Mutations in a minibinder against a DUF7492 domain-containing protein

The target was a DUF7492 domain-containing protein from Tuberaceae, or possibly one domain of it.

Target sequence: MHFNFINTAALLLALHAGSAVSHSWIELLEAVGPGTKGYMRSWTGRDATTDTRMTYRIEGPDWESKPICKETQQARANPPNFPHLKASRKQKVAGYYLENGHVSLPPAGNGFTGVTYWFGTNNADPKLPLREVRAWTADGKGGNKQGKLLATAPFDDGKCSQPNDSPVSKARGVGRTGVEKPCRSEFEIPTDDLKPGDVYTVYWVWDFSWHFGKDKPRVEEWYTACMDIEII

Starting binder sequence: MVEDLTPEEKKEYEKHKKEFDKLYKELREILKDDPRADPIKLYVDLVAEMLKENLEYAYYVEIFKEIIKKLKE

A model of the two together, with the target as the first chain:
């Protein structure tokens, strides 16, 4: 008895690759100008399992108390093929993520794509609650004063889209058959208290929470990605 | 950029930009007195800034209309 295991595997991959609800993560860090590349913690490349492996969805009544990093991202660890970024102080860095339908095919009745933040610290605690990290400010004096807000931007960078038939995807030059365009967000590595050899830990935080109206409860939904930059 | 548009495309752009500006002003007014609206206000302000570069006002006109509708419910 010979089975069509190749056909079964292709069908299953096609079903998983079909417009399922996907989340987001940081696929690449790039030093703007030099083009030096680095990766988030535990990155092994993009494949059909990436969403499951990399996504950290923070929700529910205890959302603020959840650690800032996914369990698999709580230690500084990068595979040899996907090293952390090496960059100088003041270097502008671009992070890349996928919109995964949240811009081009938003859930019915929810056009809020969310806000993204870059936070950074030279004194990392990967189990620090989201409550503490999100209170950080650009001057380093907010919250528990252990880190800084580096940048704030909309999740929709105005250029990104997955391939699909939506008006947004077509307007951005992707459409059903085009090449996916990742979203891009920039931050700058600070100068304070950093020297060559230090490791600067960076958190990408996506607030995808929503509610409307005074009497409607907020639906908390946050995503984070944790990464390290070696200062050179 | 706007200067790269045909005359018809420029007319359509100006129509949608004008409509967006009206909706954005309305949203800022609705949100000014609601203390729980700060995340929404941050979002709409960030989007308005991004739109200066990508010019996709037609898309966000529809999004802002939906937000206004939900805020009035």
């Amino acid at each position: 008895m010979h089975f069509n295991f190749i056909n079964t595997a292709a069908l299953l991959l096609a079903l998983h690759a079909g417009s399922a609800v996907s989340h987001s993560w940081i696929e690449l860090l790039e030093a703007v100008g030099p083009g030096t590349k680095g990766y988030m913690r535990s990155w092994t490349g993009r494949d059909a399992t990436t969403d499951t492996r990399m996504t950290y969805r923070i929700e529910g009544p205890d959302w603020e108390s959840k650690p800032i990093c996914k369990e698999t991202q709580q230690a500084r660890a990068n595979p040899p093929n996907f090293p952390h970024l090496k960059a100088s102080r003041k270097q502008k860095v671009a992070g890349y993520y996928l919109e995964n339908g949240h811009v081009s095919l938003p859930p019915a009745g929810n056009g809020f794509t969310g806000v993204t933040y870059w936070f950074g610290t030279n004194n990392a605690d990967p189990k620090l609650p989201l409550r503490e990290v999100r209170a950080w400010t650009a001057d380093g004096k907010g919250g528990n004063k252990q880190g800084k807000l580096l940048a704030t931007a909309p999740f929709d960078d105005g250029k990104c889209s997955q391939p699909n038939d939506s008006p947004v995807s077509k307007a951005r030059g992707v459409g059903r058959t085009g090449v996916e365009k990742p979203c891009r967000s920039e931050f700058e590595i600070p100068t304070d208290d950093l020297k060559p050899g230090d490791v600067y830990t960076v958190y990408w935080v996506w607030d995808f929470s929503w509610h409307f109206g005074k009497d409607k409860p907020r639906v908390e939904e946050w995503y984070t990605a944790c990464m390290d930059i070696e200062i050179i | 950029m706007v200067e790269d548009l045909t005359p018809e495309e420029k007319k359509e752009y100006e129509k949608h930009k004008k409509e967006f500006d009206k909706l954005y002003k309305e949203l800022r007014e609705i949100l000014k007195d609601d203390p729980r609206a700060d995340p929404i206000k941050l979002y709409v302000d960030l989007v308005a800034e991004m739109l200066k570069e990508n010019l996709e006002y037609a898309y966000y006109v529809e999004i802002f209309k939906e937000i206004i509708k939900k805020l009035k419910e």

All structures and changes in binding described here were computed predictions, not measurements.

The first variant carried Y43->I + M50->A, both in binder helix 2. Y43 had rested against target F112, G114 and V115 and hydrogen-bonded to G111 and T113, while M50 had covered target D157 and G158. The variant was predicted to bind far worse than the starting design, which remained the running best. No reliable pose emerged. Losing both an aromatic ring and a long side chain probably removed too much contact surface, though their effects could not be separated here.

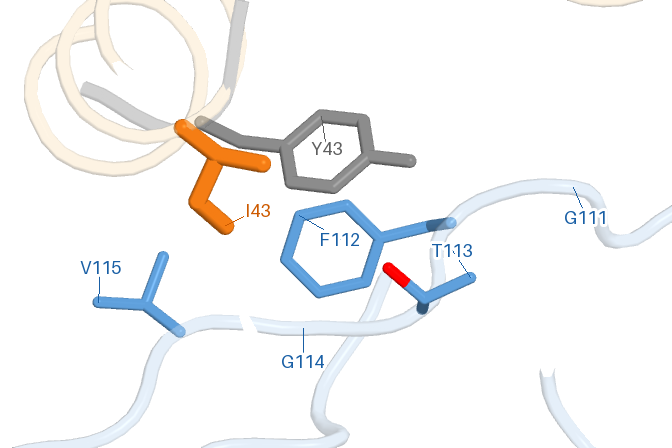
Y43->I overlaid on the earlier pose near target G111 to V115, with the old side chain gray, the new one orange and target residues blue. These views use one predicted model apiece and draw its polar contacts as dashes; the text follows the consensus of the predictions, so the two can differ.

M50->H changed only the residue lying over target D157 and G158. The resulting binder was likely far looser than the running best, and it could not be placed with confidence. A rigid, polar ring may have been unable to follow this loop as flexible methionine did.

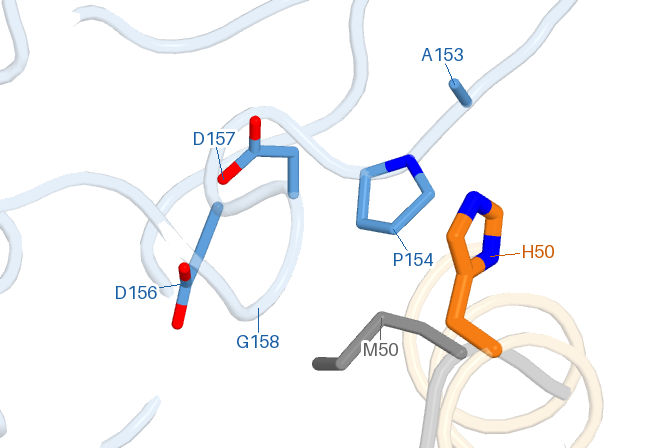
M50->H beside target P154, D156, D157 and G158.

I40->V + L46->K altered two hydrophobic residues of helix 2. I40 had touched target H211, and L46 had sat among target V115, T152, A153 and P154. The predicted effect on affinity was strongly detrimental. V40 met target W210 instead, K46 retained only P154, and binder Y43, N54 and E56 also lost contacts. A charge on this largely nonpolar strand surface was a plausible cause, but the shorter V40 could have contributed.

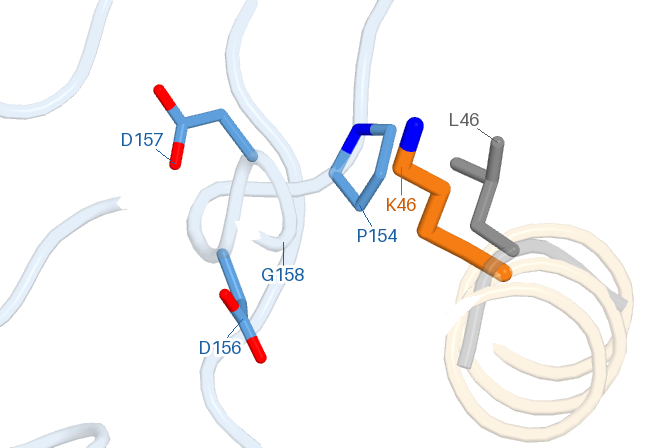
L46->K near target P154 and D156 to G158, with the old binder overlaid on the new pose.

Introducing M50->L, again at the contact with target D157 and G158, gave a large decline in predicted binding. L50 reached D157 but not G158. Binder N54 also lost its packing against G158, and Y43 its hydrogen bond to the target T113 backbone. Since both leucine and histidine fared poorly, the site seemed to need methionine's slender, unbranched shape, not simply hydrophobicity.

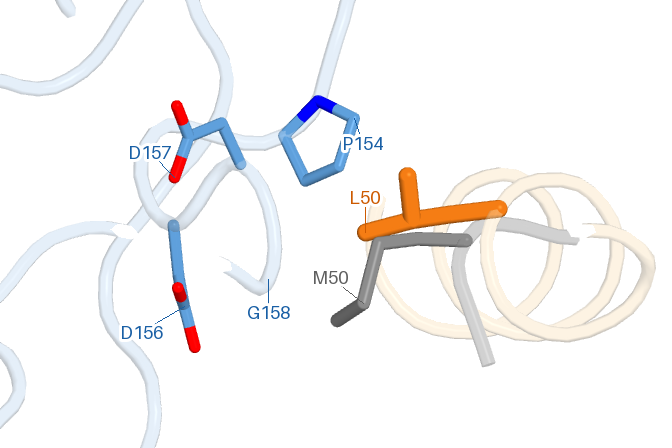
M50->L beside target P154, D156, D157 and G158.

R36->E reversed a charge in the loop before helix 2. R36 had lain against target H211, bonding to it through its own backbone, and had also hydrogen-bonded to the target K214 backbone. This variant was predicted to be worse than the running best. E36 made no lasting target contact, and binder Y43 lost its bond to the T113 backbone. Glutamate cannot donate hydrogen bonds to backbone carbonyls as arginine can, which may have mattered in this design.

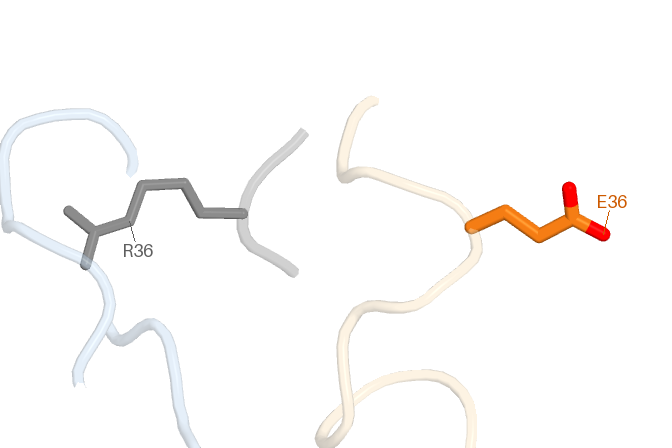
R36->E, with the old binder overlaid on the new pose and no target residue near enough to draw.

L46->V + Y59->F trimmed a side chain in each of helices 2 and 3. L46 had contacted target V115 and T152 to P154, while Y59 had leaned on target V168 and hydrogen-bonded to the V103 backbone. The binder was likely much looser than the running best, with no dependable pose. Valine has less reach than leucine and phenylalanine lacks the bonding hydroxyl, so either loss could have been responsible.

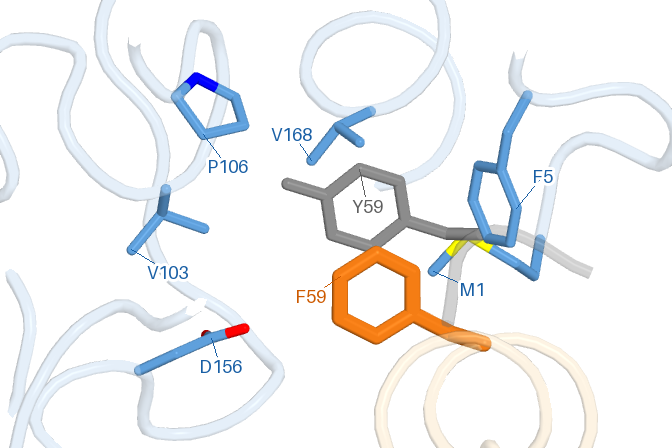
Y59->F near target V103, P106, D156 and V168.

E66->M + K70->R lay in helix 3. E66 had only grazed target G109, whereas K70 had rested against it and hydrogen-bonded to its backbone. The predicted effect on affinity was beneficial, and this variant became the running best. M66 spread across target G109, N110 and G111, while R70 kept the G109 bond and reached target F212. Binder I67 also gained contact with G111, and M50 with target D156. An uncharged chain and a broad guanidinium group probably covered this glycine-rich loop more fully, although neither mutation was tested alone.

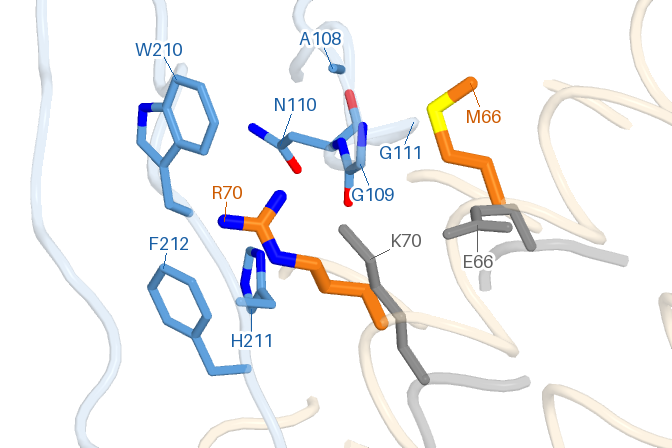
E66->M + K70->R beside target G109, N110, G111 and F212.

R36->E + I63->L was made on this new background, where R36 hydrogen-bonded to the backbone of target K214 and K216, and I63 in helix 3 touched target G111. Introducing the pair gave essentially no shift in predicted binding, and it was not retained. E36 merely brushed target H211, K216 and R218, L63 preserved the G111 contact, and binder R70 gained one with target N110. The earlier cost of R36->E was thus not repeated. The strengthened helix 3 contacts or L63 may have compensated.

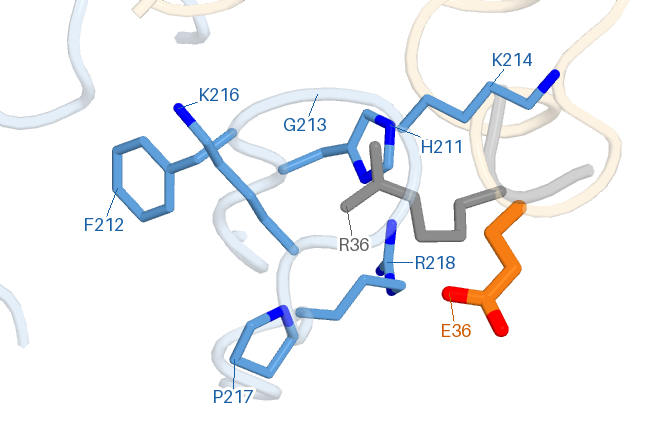
R36->E near target H211, K214, K216 and R218.

R36->L + L42->Y replaced the same arginine, bonded to target K214 and K216, and a helix 2 leucine that sat against target V115, Y117 and T152. The variant was predicted to be far worse than the running best, and no trustworthy pose was found. L36 could form no side-chain hydrogen bonds, and Y42 may have been too bulky for the strand surface. The pairing left the main cause open.

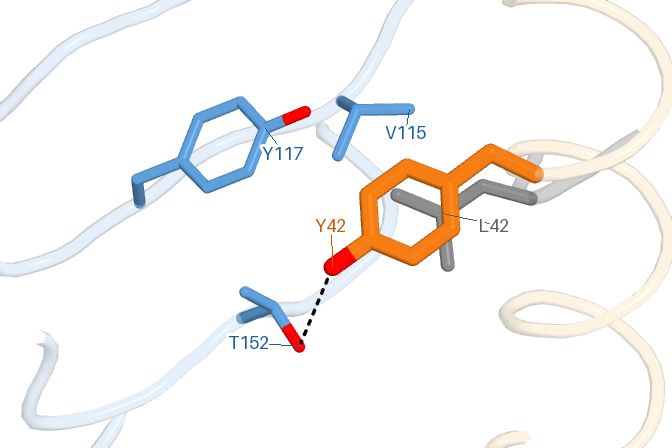
L42->Y beside target V115, Y117 and T152.

P39->N changed a residue near the start of helix 2 that had contacted only target R218. The binder was likely tighter than the running best and took its place. N39 nestled against target F112 and D207 and hydrogen-bonded to D207, H211, R218 and the S209 backbone. Binder R36 gained backbone bonds to H211 and R218, and I40 reached F112, although Y43 lost its packing against target T113. A small amide that both donates and accepts hydrogen bonds apparently satisfied a polar site that proline could not.

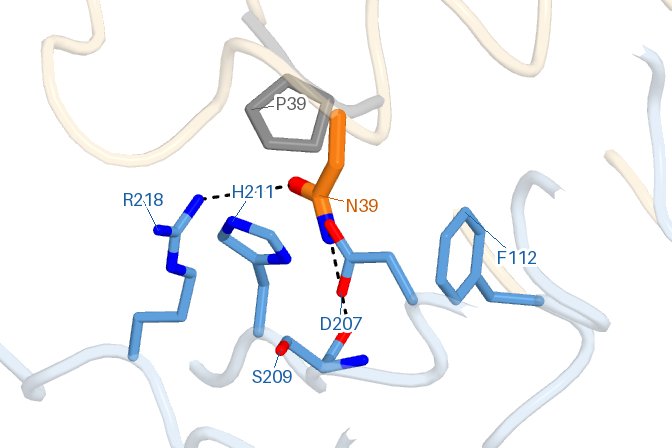
P39->N among target F112, D207, S209, H211 and R218.

N39->H then replaced the asparagine bonded to target D207, S209, H211 and R218. The predicted effect on affinity was detrimental, so N39 stayed. H39 still touched target F112, D207 and R218, but of its hydrogen bonds only the one to the S209 backbone survived. Binder R36 also lost its backbone bond to H211. The larger ring evidently fitted, but probably could not reproduce the amide's bonding geometry.

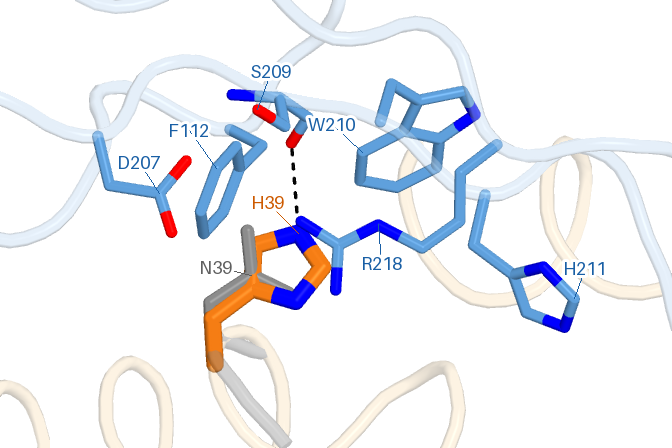
N39->H among target F112, D207, S209, H211 and R218.

Introducing L42->W, where leucine now touched target V115 and Y117, gave a large decline in predicted binding. W42 kept both contacts and added target T152, and binder L46, V47 and M50 gained contacts at T152 or P154. However, binder M50 and N54 lost their interactions with target G158, and Y43 its contact with G114. The bulky indole probably shifted helix 2, trading established contacts for less useful ones.

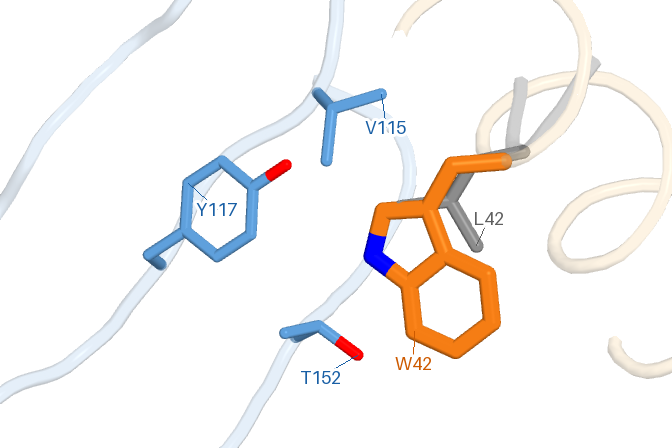
L42->W beside target V115, Y117 and T152.

I40->T + L42->Y altered the isoleucine lying against target F112 and H211 and the leucine against V115 and Y117. The variant was predicted to be far worse than the running best. T40 scarcely reached its former partners, while Y42 kept those of leucine and added a hydrogen bond to target T152. Binder R36, N39 and N54 lost bonds to target H211, R218 and G158, respectively. Crowding at position 42 would agree with the tryptophan result, though the smaller, polar T40 may have shared the blame.

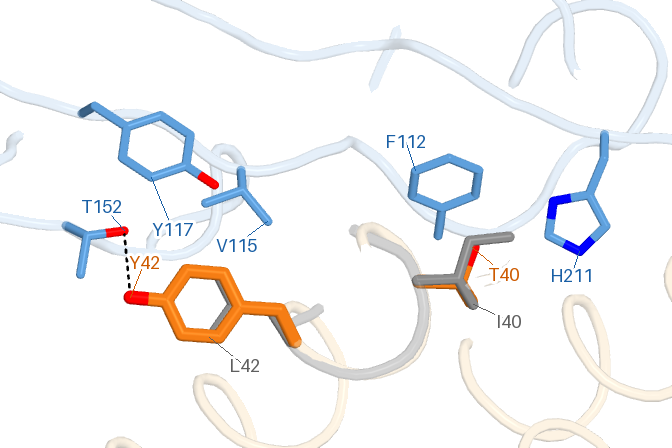
I40->T + L42->Y near target F112, V115, Y117, T152 and H211.

N39->R + M50->Y enlarged both the asparagine bonded to target D207, S209, H211 and R218 and the methionine over D157 and G158. The binder was likely far looser than the running best. R39 formed salt bridges with target D207 and E220, but came close to the like charges of R134 and R218 and lost the asparagine's bonding network. Y50 touched target P154 and hydrogen-bonded to the D157 and G158 backbone, while binder R36, I40 and L42 lost contacts. Repulsion and excess bulk probably outweighed the new bonds, with each mutation's share unknown.

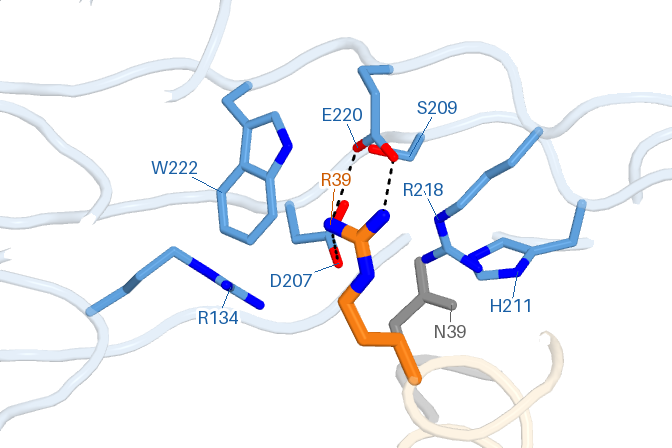
N39->R among target R134, D207, R218, E220 and W222.

Y43->I was next made alone. In the running best, Y43 lay against target F112, G114 and P154 and hydrogen-bonded to T113. The predicted effect on affinity was strongly detrimental, and the complex had no well-defined pose. Isoleucine offered neither a flat ring nor a hydroxyl, so the result suggested that tyrosine was a central anchor.

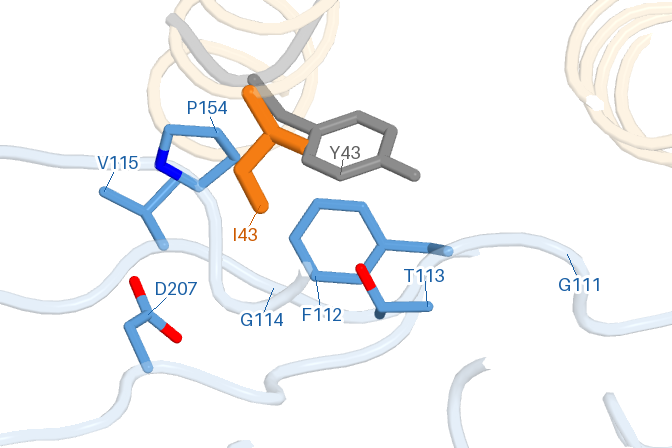
Y43->I overlaid on the earlier pose near target F112, T113, G114 and P154.

A37->K lengthened a binder loop residue that had made only marginal contact with target H211. Introducing it gave no appreciable shift in predicted binding, and it was not kept. K37 settled against H211, but neighboring R36 lost bonds to target G213, K216 and R218. The gain and losses may have offset each other.

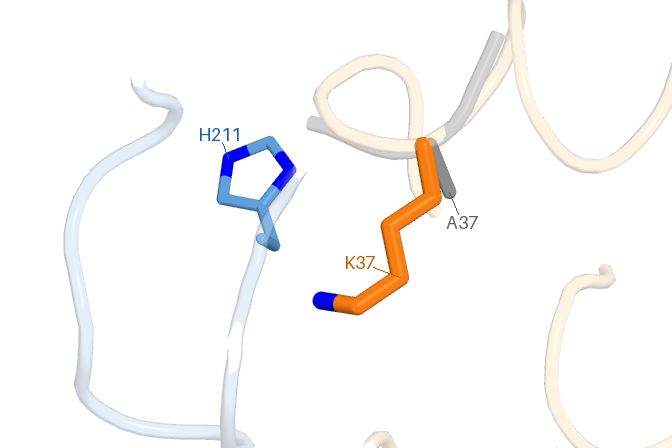
A37->K beside target H211.

I67->L changed a helix 3 residue touching target G111 and F112. The variant was predicted to be equivalent to the running best and was not adopted. L67 retained only G111. Binder D34 gained a hydrogen bond to target H211 and Y43 a contact with T113, while R36 and N39 lost bonds. The site appeared to tolerate either hydrophobic isomer.

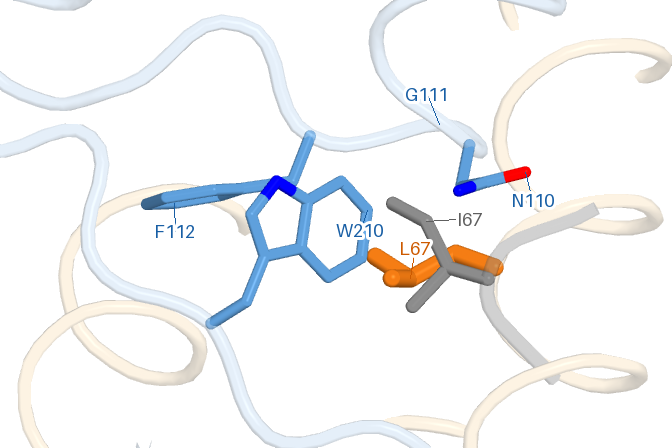
I67->L near target N110, G111, F112 and W210.

The best design overall carried P39->N + E66->M + K70->R. It was predicted to bind far better than the starting design, with a confidently modelled interface.

Final binder sequence: MVEDLTPEEKKEYEKHKKEFDKLYKELREILKDDPRADNIKLYVDLVAEMLKENLEYAYYVEIFKMIIKRLKE

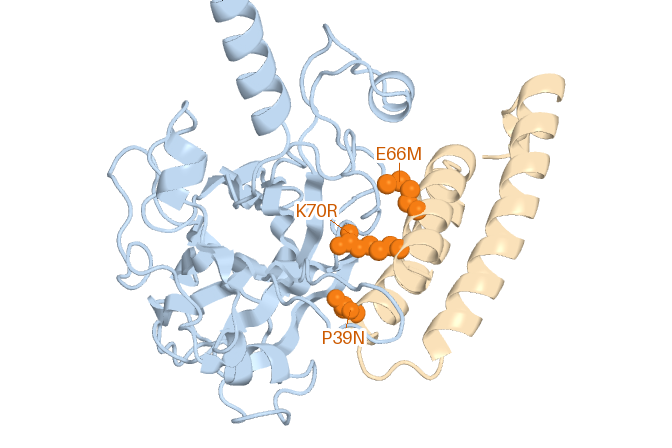
The final complex, with the target pale blue, the binder pale orange and side chains differing from the start as orange spheres.

For this target, the predictions favored an interface centered on binder helix 2. Single mutations supported a small amide at 39 for the polar site around target D207, H211 and R218, leucine at 42 against V115 and Y117, tyrosine at 43 along F112 to G114, and flexible methionine at 50 over D157 and G158. Paired mutations gave weaker support for keeping hydrophobic I40 and L46 and the hydroxyl of Y59. In helix 3, M66 and R70 were favored together along the target's G109 to G111 loop and F212, while positions 63 and 67 appeared to accept isoleucine or leucine. Arginine was the safer choice at 36, though its value depended on context. The predictions argued against larger residues at 39, aromatics at 42, loss of the tyrosine at 43, branched or ring side chains at 50 and, less certainly, a charge at 46. New contacts from bulkier residues did not raise predicted affinity when they came at the expense of the existing helix 2 fit.